Tuning a minibinder against ribonuclease VapC

The target was ribonuclease VapC from Phyllobacteriaceae.

Target sequence: MVIDASVAVPWLIETPFSASARRVRPALLLAPSLLLVETTNVLLRYVKIAGALPEPIASRLATLERVIGTFVDDRELLRSATDIAMDNNHKIYDCLYLALSLERGEPLATADRRLAALAEKLGVSVELVVAE

Starting minibinder: SRRLLKLIIIYLLIILIEIFVENNKDDDDDDDDDDDDSYSDWEIIDMIVAAIDFARRIMEDPGASDEEILDILRNYHRNFREILSQ

This is the structural model for those sequences.
Amino acid sequence: MVIDASVAVPWLIETPFSASARRVRPALLLAPSLLLVETTNVLLRYVKIAGALPEPIASRLATLERVIGTFVDDRELLRSATDIAMDNNHKIYDCLYLALSLERGEPLATADRRLAALAEKLGVSVELVVAE
Amino acid sequence: SRRLLKLIIIYLLIILIEIFVENNKDDDDDDDDDDDDSYSDWEIIDMIVAAIDFARRIMEDPGASDEEILDILRNYHRNFREILSQ
Repeated sequence: MVIDASVAVPWLIETPFSASARRVRPALLLAPSLLLVETTNVLLRYVKIAGALPEPIASRLATLERVIGTFVDDRELLRSATDIAMDNNHKIYDCLYLALSLERGEPLATADRRLAALAEKLGVSVELVVAE
Repeated sequence: SRRLLKLIIIYLLIILIEIFVENNKDDDDDDDDDDDDSYSDWEIIDMIVAAIDFARRIMEDPGASDEEILDILRNYHRNFREILSQ
């Protein structure tokens, strides 16, 4: 199972998506190393808006790294991701997750409906995380 | 404190409007329709949760006068617009 920031963030901060995200329970979790950067960006934005975060960002990222056993270097995915981005006119960041799913034959879990739609178009099985 | 609660609710509504406006900000026709500048629904909800958490902490501040709270909210609103434009 490949996951993106839309699944990882609800694991780290309670949101309406958190109950659905917690039900994602595969034997193997995968992500591009980009996931750590994107998750950090979302947490930084949260702190700027909320003014504080009880548990530090670094601790939350360490938890995320322990939960996700395997990170794939973005450089290994970039050629495939570029082809997907060009062929589908879609942002490169999302295409790294799809390149990983296609390379490993793994489904994608995401709350991002645009990414989910592209994943289905490419024949990637999707577990859609929803607000509850 | 009921007056203060009304002010915080109005402020949260303004924040929601600002998030919506920024997410639909379109300087012209994006030929792609794949709007890289727009936030996804889950991102919008995350920012709303953060704004609610800020408002909650302001309401729990034991000693700020109404005037001090208004100043905090004005400064926050100004800074918030800059955060969204990044």

All structures and binding effects here were computed rather than measured, and could be mistaken.

The first candidate made two substitutions in a binder loop, Asp35Glu and Asp36Trp. Asp35 had no steady contact with the target, and Asp36 only grazed target Lys91. In the model, the pair rendered the binder far less sticky, with no reliable pose. Such faint original contacts did not explain the loss, and the starting design remained the incumbent.

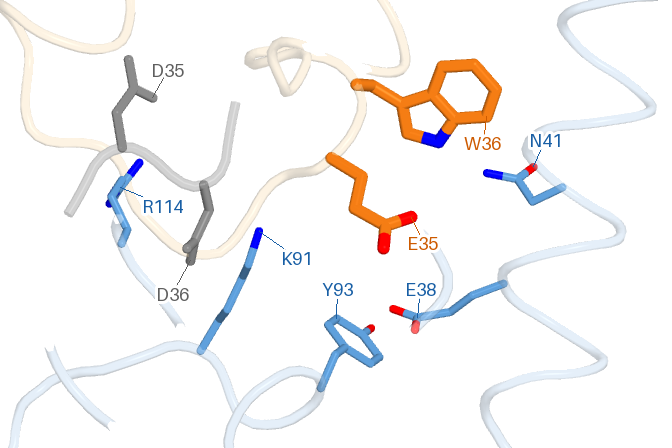
Asp35Glu and Asp36Trp overlaid on the earlier pose near target Lys91 and Arg114, with old side chains gray, new ones orange and target residues blue. Only one of the repeated predictions is pictured each time, with dashes for its possible hydrogen bonds; the text goes by what most predictions agree on, which may be fewer bonds.

Next came Asp32Gln and Trp42Leu. Asp32 had no lasting contact, while Trp42, on the binder's second helix, lay against target Ala5, Ser6, Val9, Phe17, Val42, Ala111 and Asp112. With both applied, predicted binding was sharply reduced, and the binder could not be placed with confidence. Leucine may have been too small to cover that broad, largely nonpolar patch. The pair was dropped.

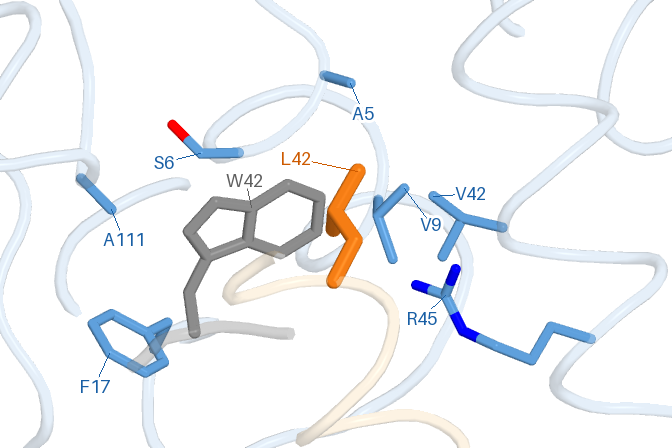
Trp42Leu overlaid on the earlier pose among target Ala5, Ser6, Val9, Phe17 and Val42.

Asp34Tyr was then paired with Met47Val. In the loop, Asp34 brushed target Asn89, His90 and Lys91; on the second helix, Met47 rested on target Arg45 and Ile49. Were these adopted, the target was expected to be held much more weakly. No trustworthy pose emerged, so neither substitution could be singled out, and neither was kept.

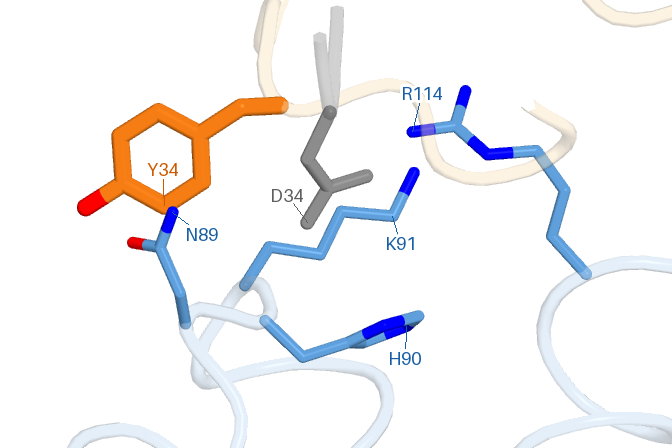
Asp34Tyr overlaid on the earlier pose beside target Asn89, His90 and Lys91.

The fourth candidate changed the second helix with Trp42Tyr, Ile45Ala and Asp46Val. Trp42 covered the patch around target Val9 and Phe17, Ile45 leaned on target Pro16 and Phe17, and Asp46 skimmed several residues, including target Val42 and Tyr46. Introduced into the incumbent, the trio produced a predicted gain in binding and was carried forward.

Tyr42 kept the patch apart from target Ala111 and Asp112, Ala45 still touched target Phe17, and Val46 packed against target Val42 and Tyr46. Binder Ser40 lost its hydrogen bond to target Asp112. Replacing a carboxylate with a nonpolar group beside a greasy surface plausibly helped, though the credit belonged to all three together.

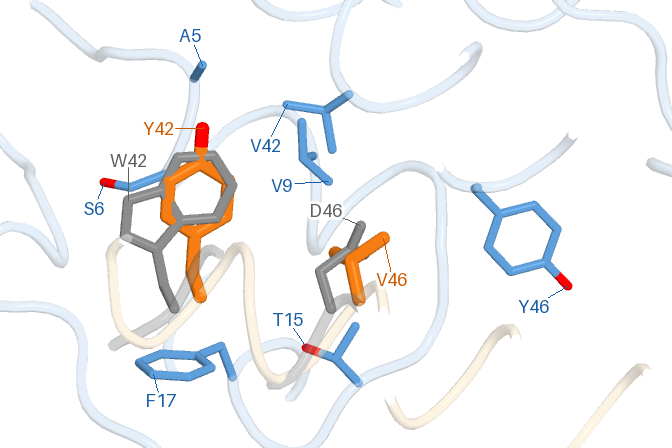
Trp42Tyr and Asp46Val with target Val9, Phe17, Val42 and Tyr46.

Ala50Glu and Arg57Asn followed on the same helix. Binder Ala50 nestled against target Tyr46, Ile49 and Ala50, and Arg57 hydrogen-bonded to the backbone of target Ala50. These substitutions left the modelled binder much less sticky, without a dependable pose, and were discarded. Glutamate probably crowded a snug nonpolar site with a charge, and asparagine may have been too short to reach the backbone.

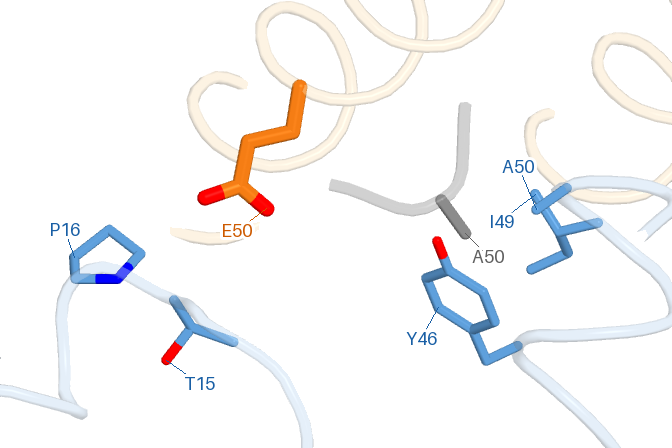
Ala50Glu overlaid on the earlier pose facing target Tyr46, Ile49 and Ala50.

The next candidate carried Tyr39Phe and Phe54Leu. Tyr39, in the loop, lay on target Arg45, and Phe54, on the second helix, on target Ala50. With these applied, computed binding was enhanced, and both entered the incumbent. Each new side chain kept its predecessor's partner. On the binder's third helix, Asn79 now packed on target Lys48 and hydrogen-bonded to its backbone, while Glu82 formed a salt bridge with the same lysine. The smaller leucine may have let that helix settle closer, although it was not tested alone.

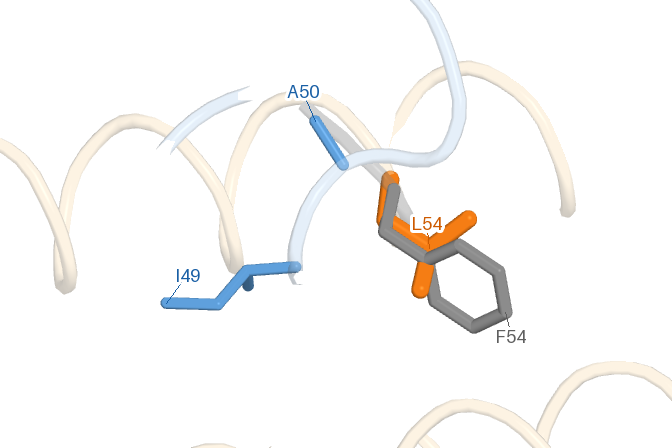
Phe54Leu next to target Ile49 and Ala50.

Asp35Pro in the loop came with Asn75Arg on the third helix. Neither original residue touched the target consistently. With this pair adopted, the target was predicted to be held more tightly, so it became the incumbent. Pro35 just grazed target Lys91 and Arg114, and Arg75 found no steady partner. The contacts offered little explanation, though proline might have stiffened the aspartate-rich loop.

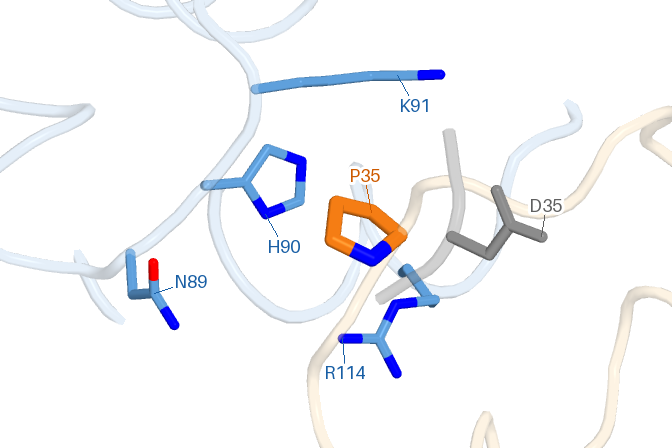
Asp35Pro near target Lys91 and Arg114, with the old binder overlaid on the new pose.

The eighth candidate tried Pro35His and Met47Ile. Pro35 had only its light touch on target Lys91 and Arg114, and Met47 rested on target Arg45 and Ile49. Introduced into the incumbent, they produced essentially no net change in predicted binding and were not retained. His35 hydrogen-bonded to target Arg114, and Ile47 kept methionine's partners. An extra hydrogen bond from a flexible loop may be worth little when water can do the same job.

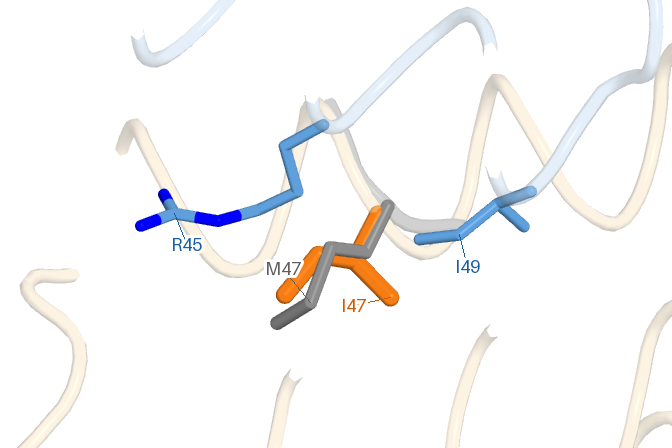
Met47Ile against target Arg45 and Ile49.

Then came Arg57Ser and Ile83Phe. Arg57 bonded to the backbone of target Ala50, and Ile83, on the third helix, packed against target Arg45, Lys48 and Ile49. In the model, this pair made the binder far less sticky, and the incumbent stood. Ser57 had no steady contact, Phe83 lost target Ile49, and binder Asn79 let go of target Lys48. Serine likely could not span the gap, while the bulky ring may have pushed the third helix out of place.

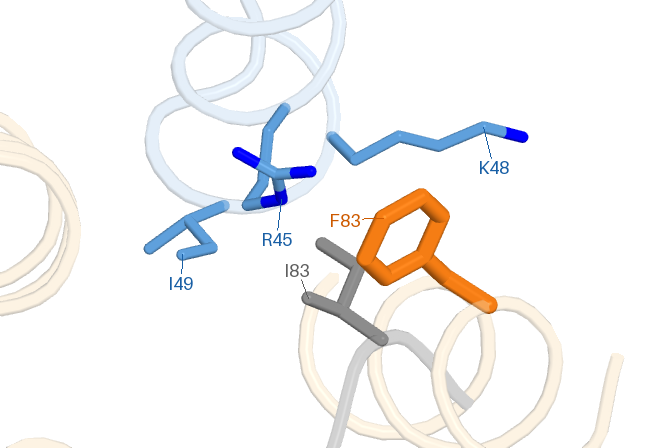
Ile83Phe beside target Arg45, Lys48 and Ile49.

Arg57Gln was combined with Glu82Pro, replacing the residues that hydrogen-bonded to target Ala50 and salt-bridged to target Lys48, respectively. With both applied, binding was predicted to fall steeply, and they were set aside. Gln57 only brushed target Ala50, and Pro82 made no lasting contact. Binder Asn79 also lost its hydrogen bond, and Ile83 slipped off target Ile49. Besides removing a charge, proline probably distorted the third helix, since it lacks the backbone NH that a helix relies on.

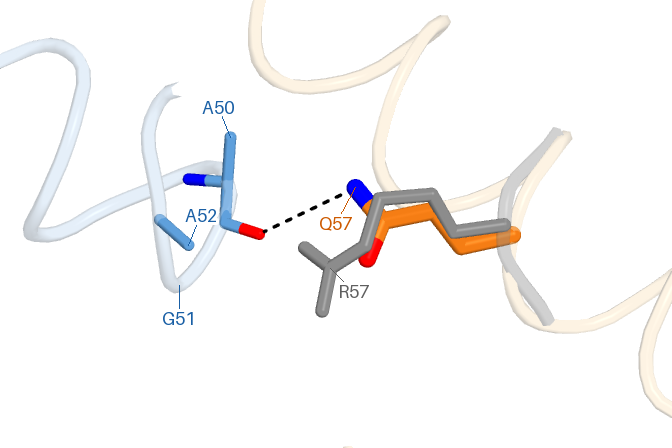
Arg57Gln near target Ala50, Gly51 and Ala52.

The eleventh candidate held Ile14Leu and Ala51Gly. Ile14, on the first helix, had no steady target contact, and Ala51, on the second, only skimmed target Ile49. Were these adopted, the target was expected to be held more weakly, so the incumbent stayed. Contacts at both positions were unchanged, leaving the loss unexplained; it may have arisen within the binder's own fold.

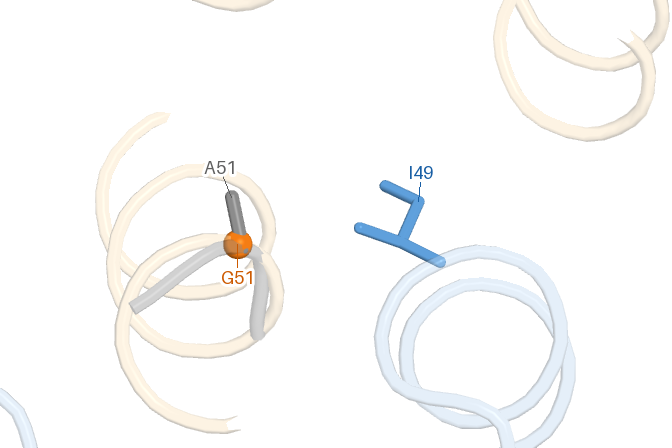
Ala51Gly beside target Ile49.

Leu54Glu and Ile83Leu came next. Leu54 sat on target Ala50, and Ile83 on target Arg45, Lys48 and Ile49. Introduced into the incumbent, they produced a large predicted loss in binding and were dropped. Glu54 still touched target Ala50, but Leu83 lost target Lys48, and binder Arg57 and Asn79 both gave up their hydrogen bonds to the target backbone. A charge against a nonpolar surface, or leucine's different branching, could have shifted the helices.

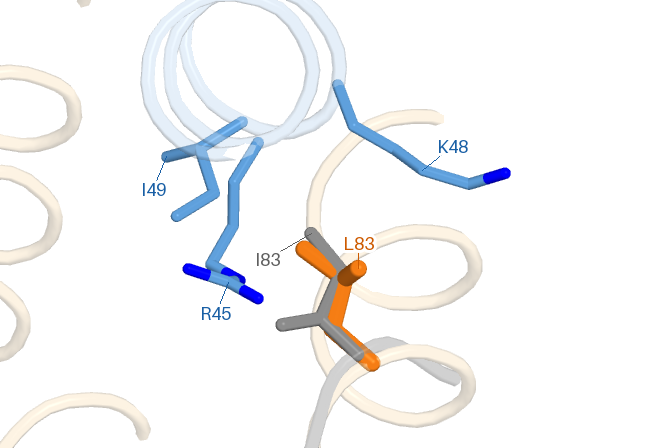
Ile83Leu with target Arg45, Lys48 and Ile49.

Another candidate joined Phe39Asn to Arg57Glu. Phe39 lay along target Arg45, and Arg57 bonded to the backbone of target Ala50. Together they rendered the modelled binder much less sticky and were not kept. Asn39 had no stable contact, Glu57 merely grazed target Ala50, and binder Met47 came off target Arg45. Glutamate cannot donate a hydrogen bond to a backbone carbonyl, and asparagine offers little surface for packing, so either could have contributed.

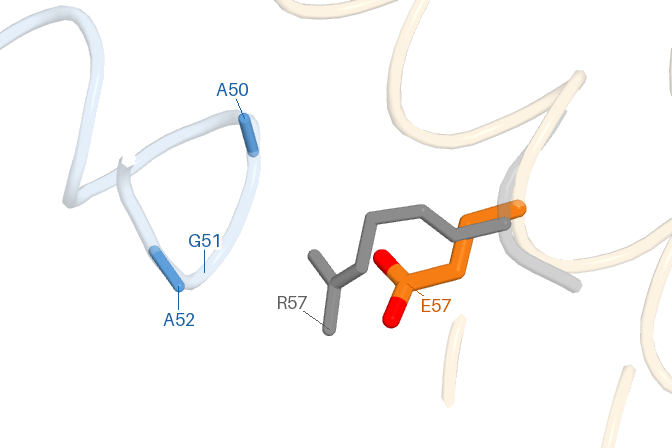
Arg57Glu facing target Ala50, Gly51 and Ala52.

Tyr42Pro was tried with Leu54Met. Tyr42 covered target Ala5, Ser6, Val9 and Phe17, and Leu54 touched target Ala50. With these applied, computed binding was greatly reduced, and the incumbent was unchanged. Pro42 touched target Ser6, Phe17 and Ala111 but lost Ala5 and Val9, while Met54 kept leucine's partner. Binder Phe39 left target Arg45, and the backbone of binder Ser38 gained a hydrogen bond to target Arg114. As with leucine at position 42, the missing aromatic ring was a likely cause.

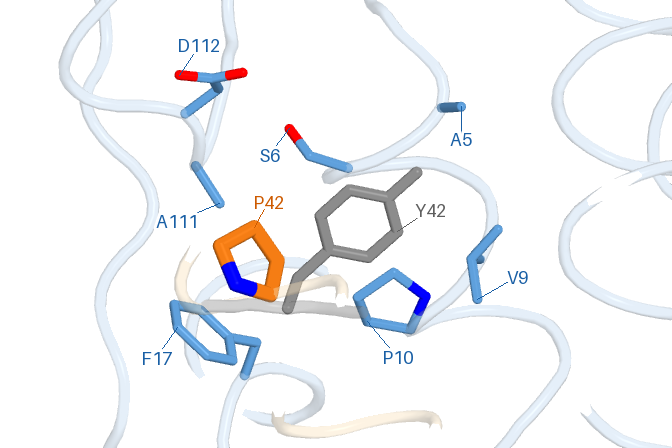
Tyr42Pro among target Ala5, Ser6, Val9, Phe17 and Ala111.

Ala51Gly returned, this time with Ile83Val. Ala51 skimmed target Ile49, and Ile83 packed on target Arg45, Lys48 and Ile49. With this pair adopted, the target was predicted to be held more tightly, and it became the incumbent. Gly51 kept the light touch, and Val83 kept all of isoleucine's partners, unlike phenylalanine or leucine. Binder Glu82 gained packing on target Lys48, while Met47 lost target Arg45. Valine's compact, beta-branched shape may have fitted better, but Ala51Gly had now appeared in both a loss and a gain, and neither substitution was isolated.

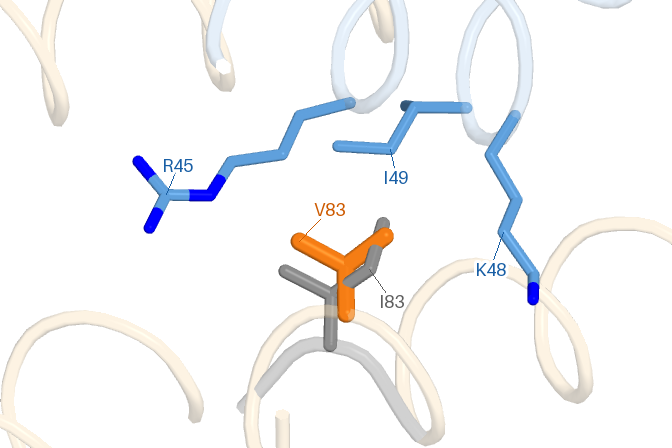
Ile83Val against target Arg45, Lys48 and Ile49.

The sixteenth candidate carried Asn24Gly and Glu43Gln. Asn24, on the first helix, had no steady contact, and Glu43, on the second, formed a salt bridge with target Arg45. Introduced into the incumbent, they produced no appreciable change in predicted binding and were left out. Gly24 remained out of contact, Gln43 only brushed target Arg45, and binder Pro35 packed on target Arg114. The salt bridge may have been worth little, or its loss may have been offset.

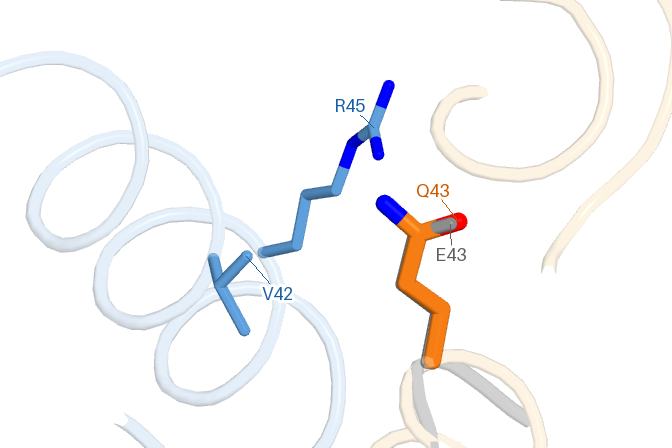
Glu43Gln near target Val42 and Arg45.

The best design overall was therefore the fifteenth candidate, with a confidently modelled interface and far better predicted binding than the start. It carried Asp35Pro, Tyr39Phe, Trp42Tyr, Ile45Ala, Asp46Val, Ala51Gly, Phe54Leu, Asn75Arg and Ile83Val.

Final minibinder: SRRLLKLIIIYLLIILIEIFVENNKDDDDDDDDDPDDSFSDYEIAVMIVAGIDLARRIMEDPGASDEEILDILRRYHRNFREVLSQ

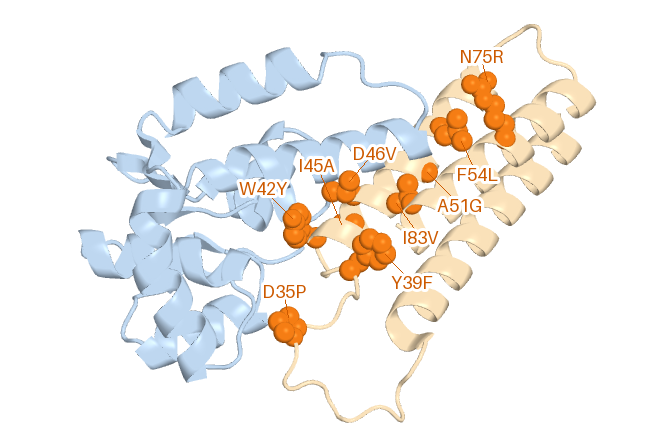
The final complex, with the target pale blue, the binder pale orange and side chains that differ from the start as orange spheres.

Against this target, the predictions favored a largely nonpolar face on the binder's second helix: an aromatic ring at 42 for the patch around target Val9 and Phe17, small side chains at 45, 46 and 50, methionine or isoleucine at 47, and leucine at 54. Binder Asp53 hydrogen-bonded to target Tyr46, and Arg57 supplied a long donor for the backbone of target Ala50. On the third helix, they favored Asn79 and Glu82 engaging target Lys48, with Phe80 and a beta-branched residue at 83 against target Ile49.

Because substitutions always came in groups, the warnings are inferences. The predictions disfavored replacing Arg57, losing the ring at 42, placing glutamate at 50 or 54, proline at 82, and phenylalanine or leucine at 83.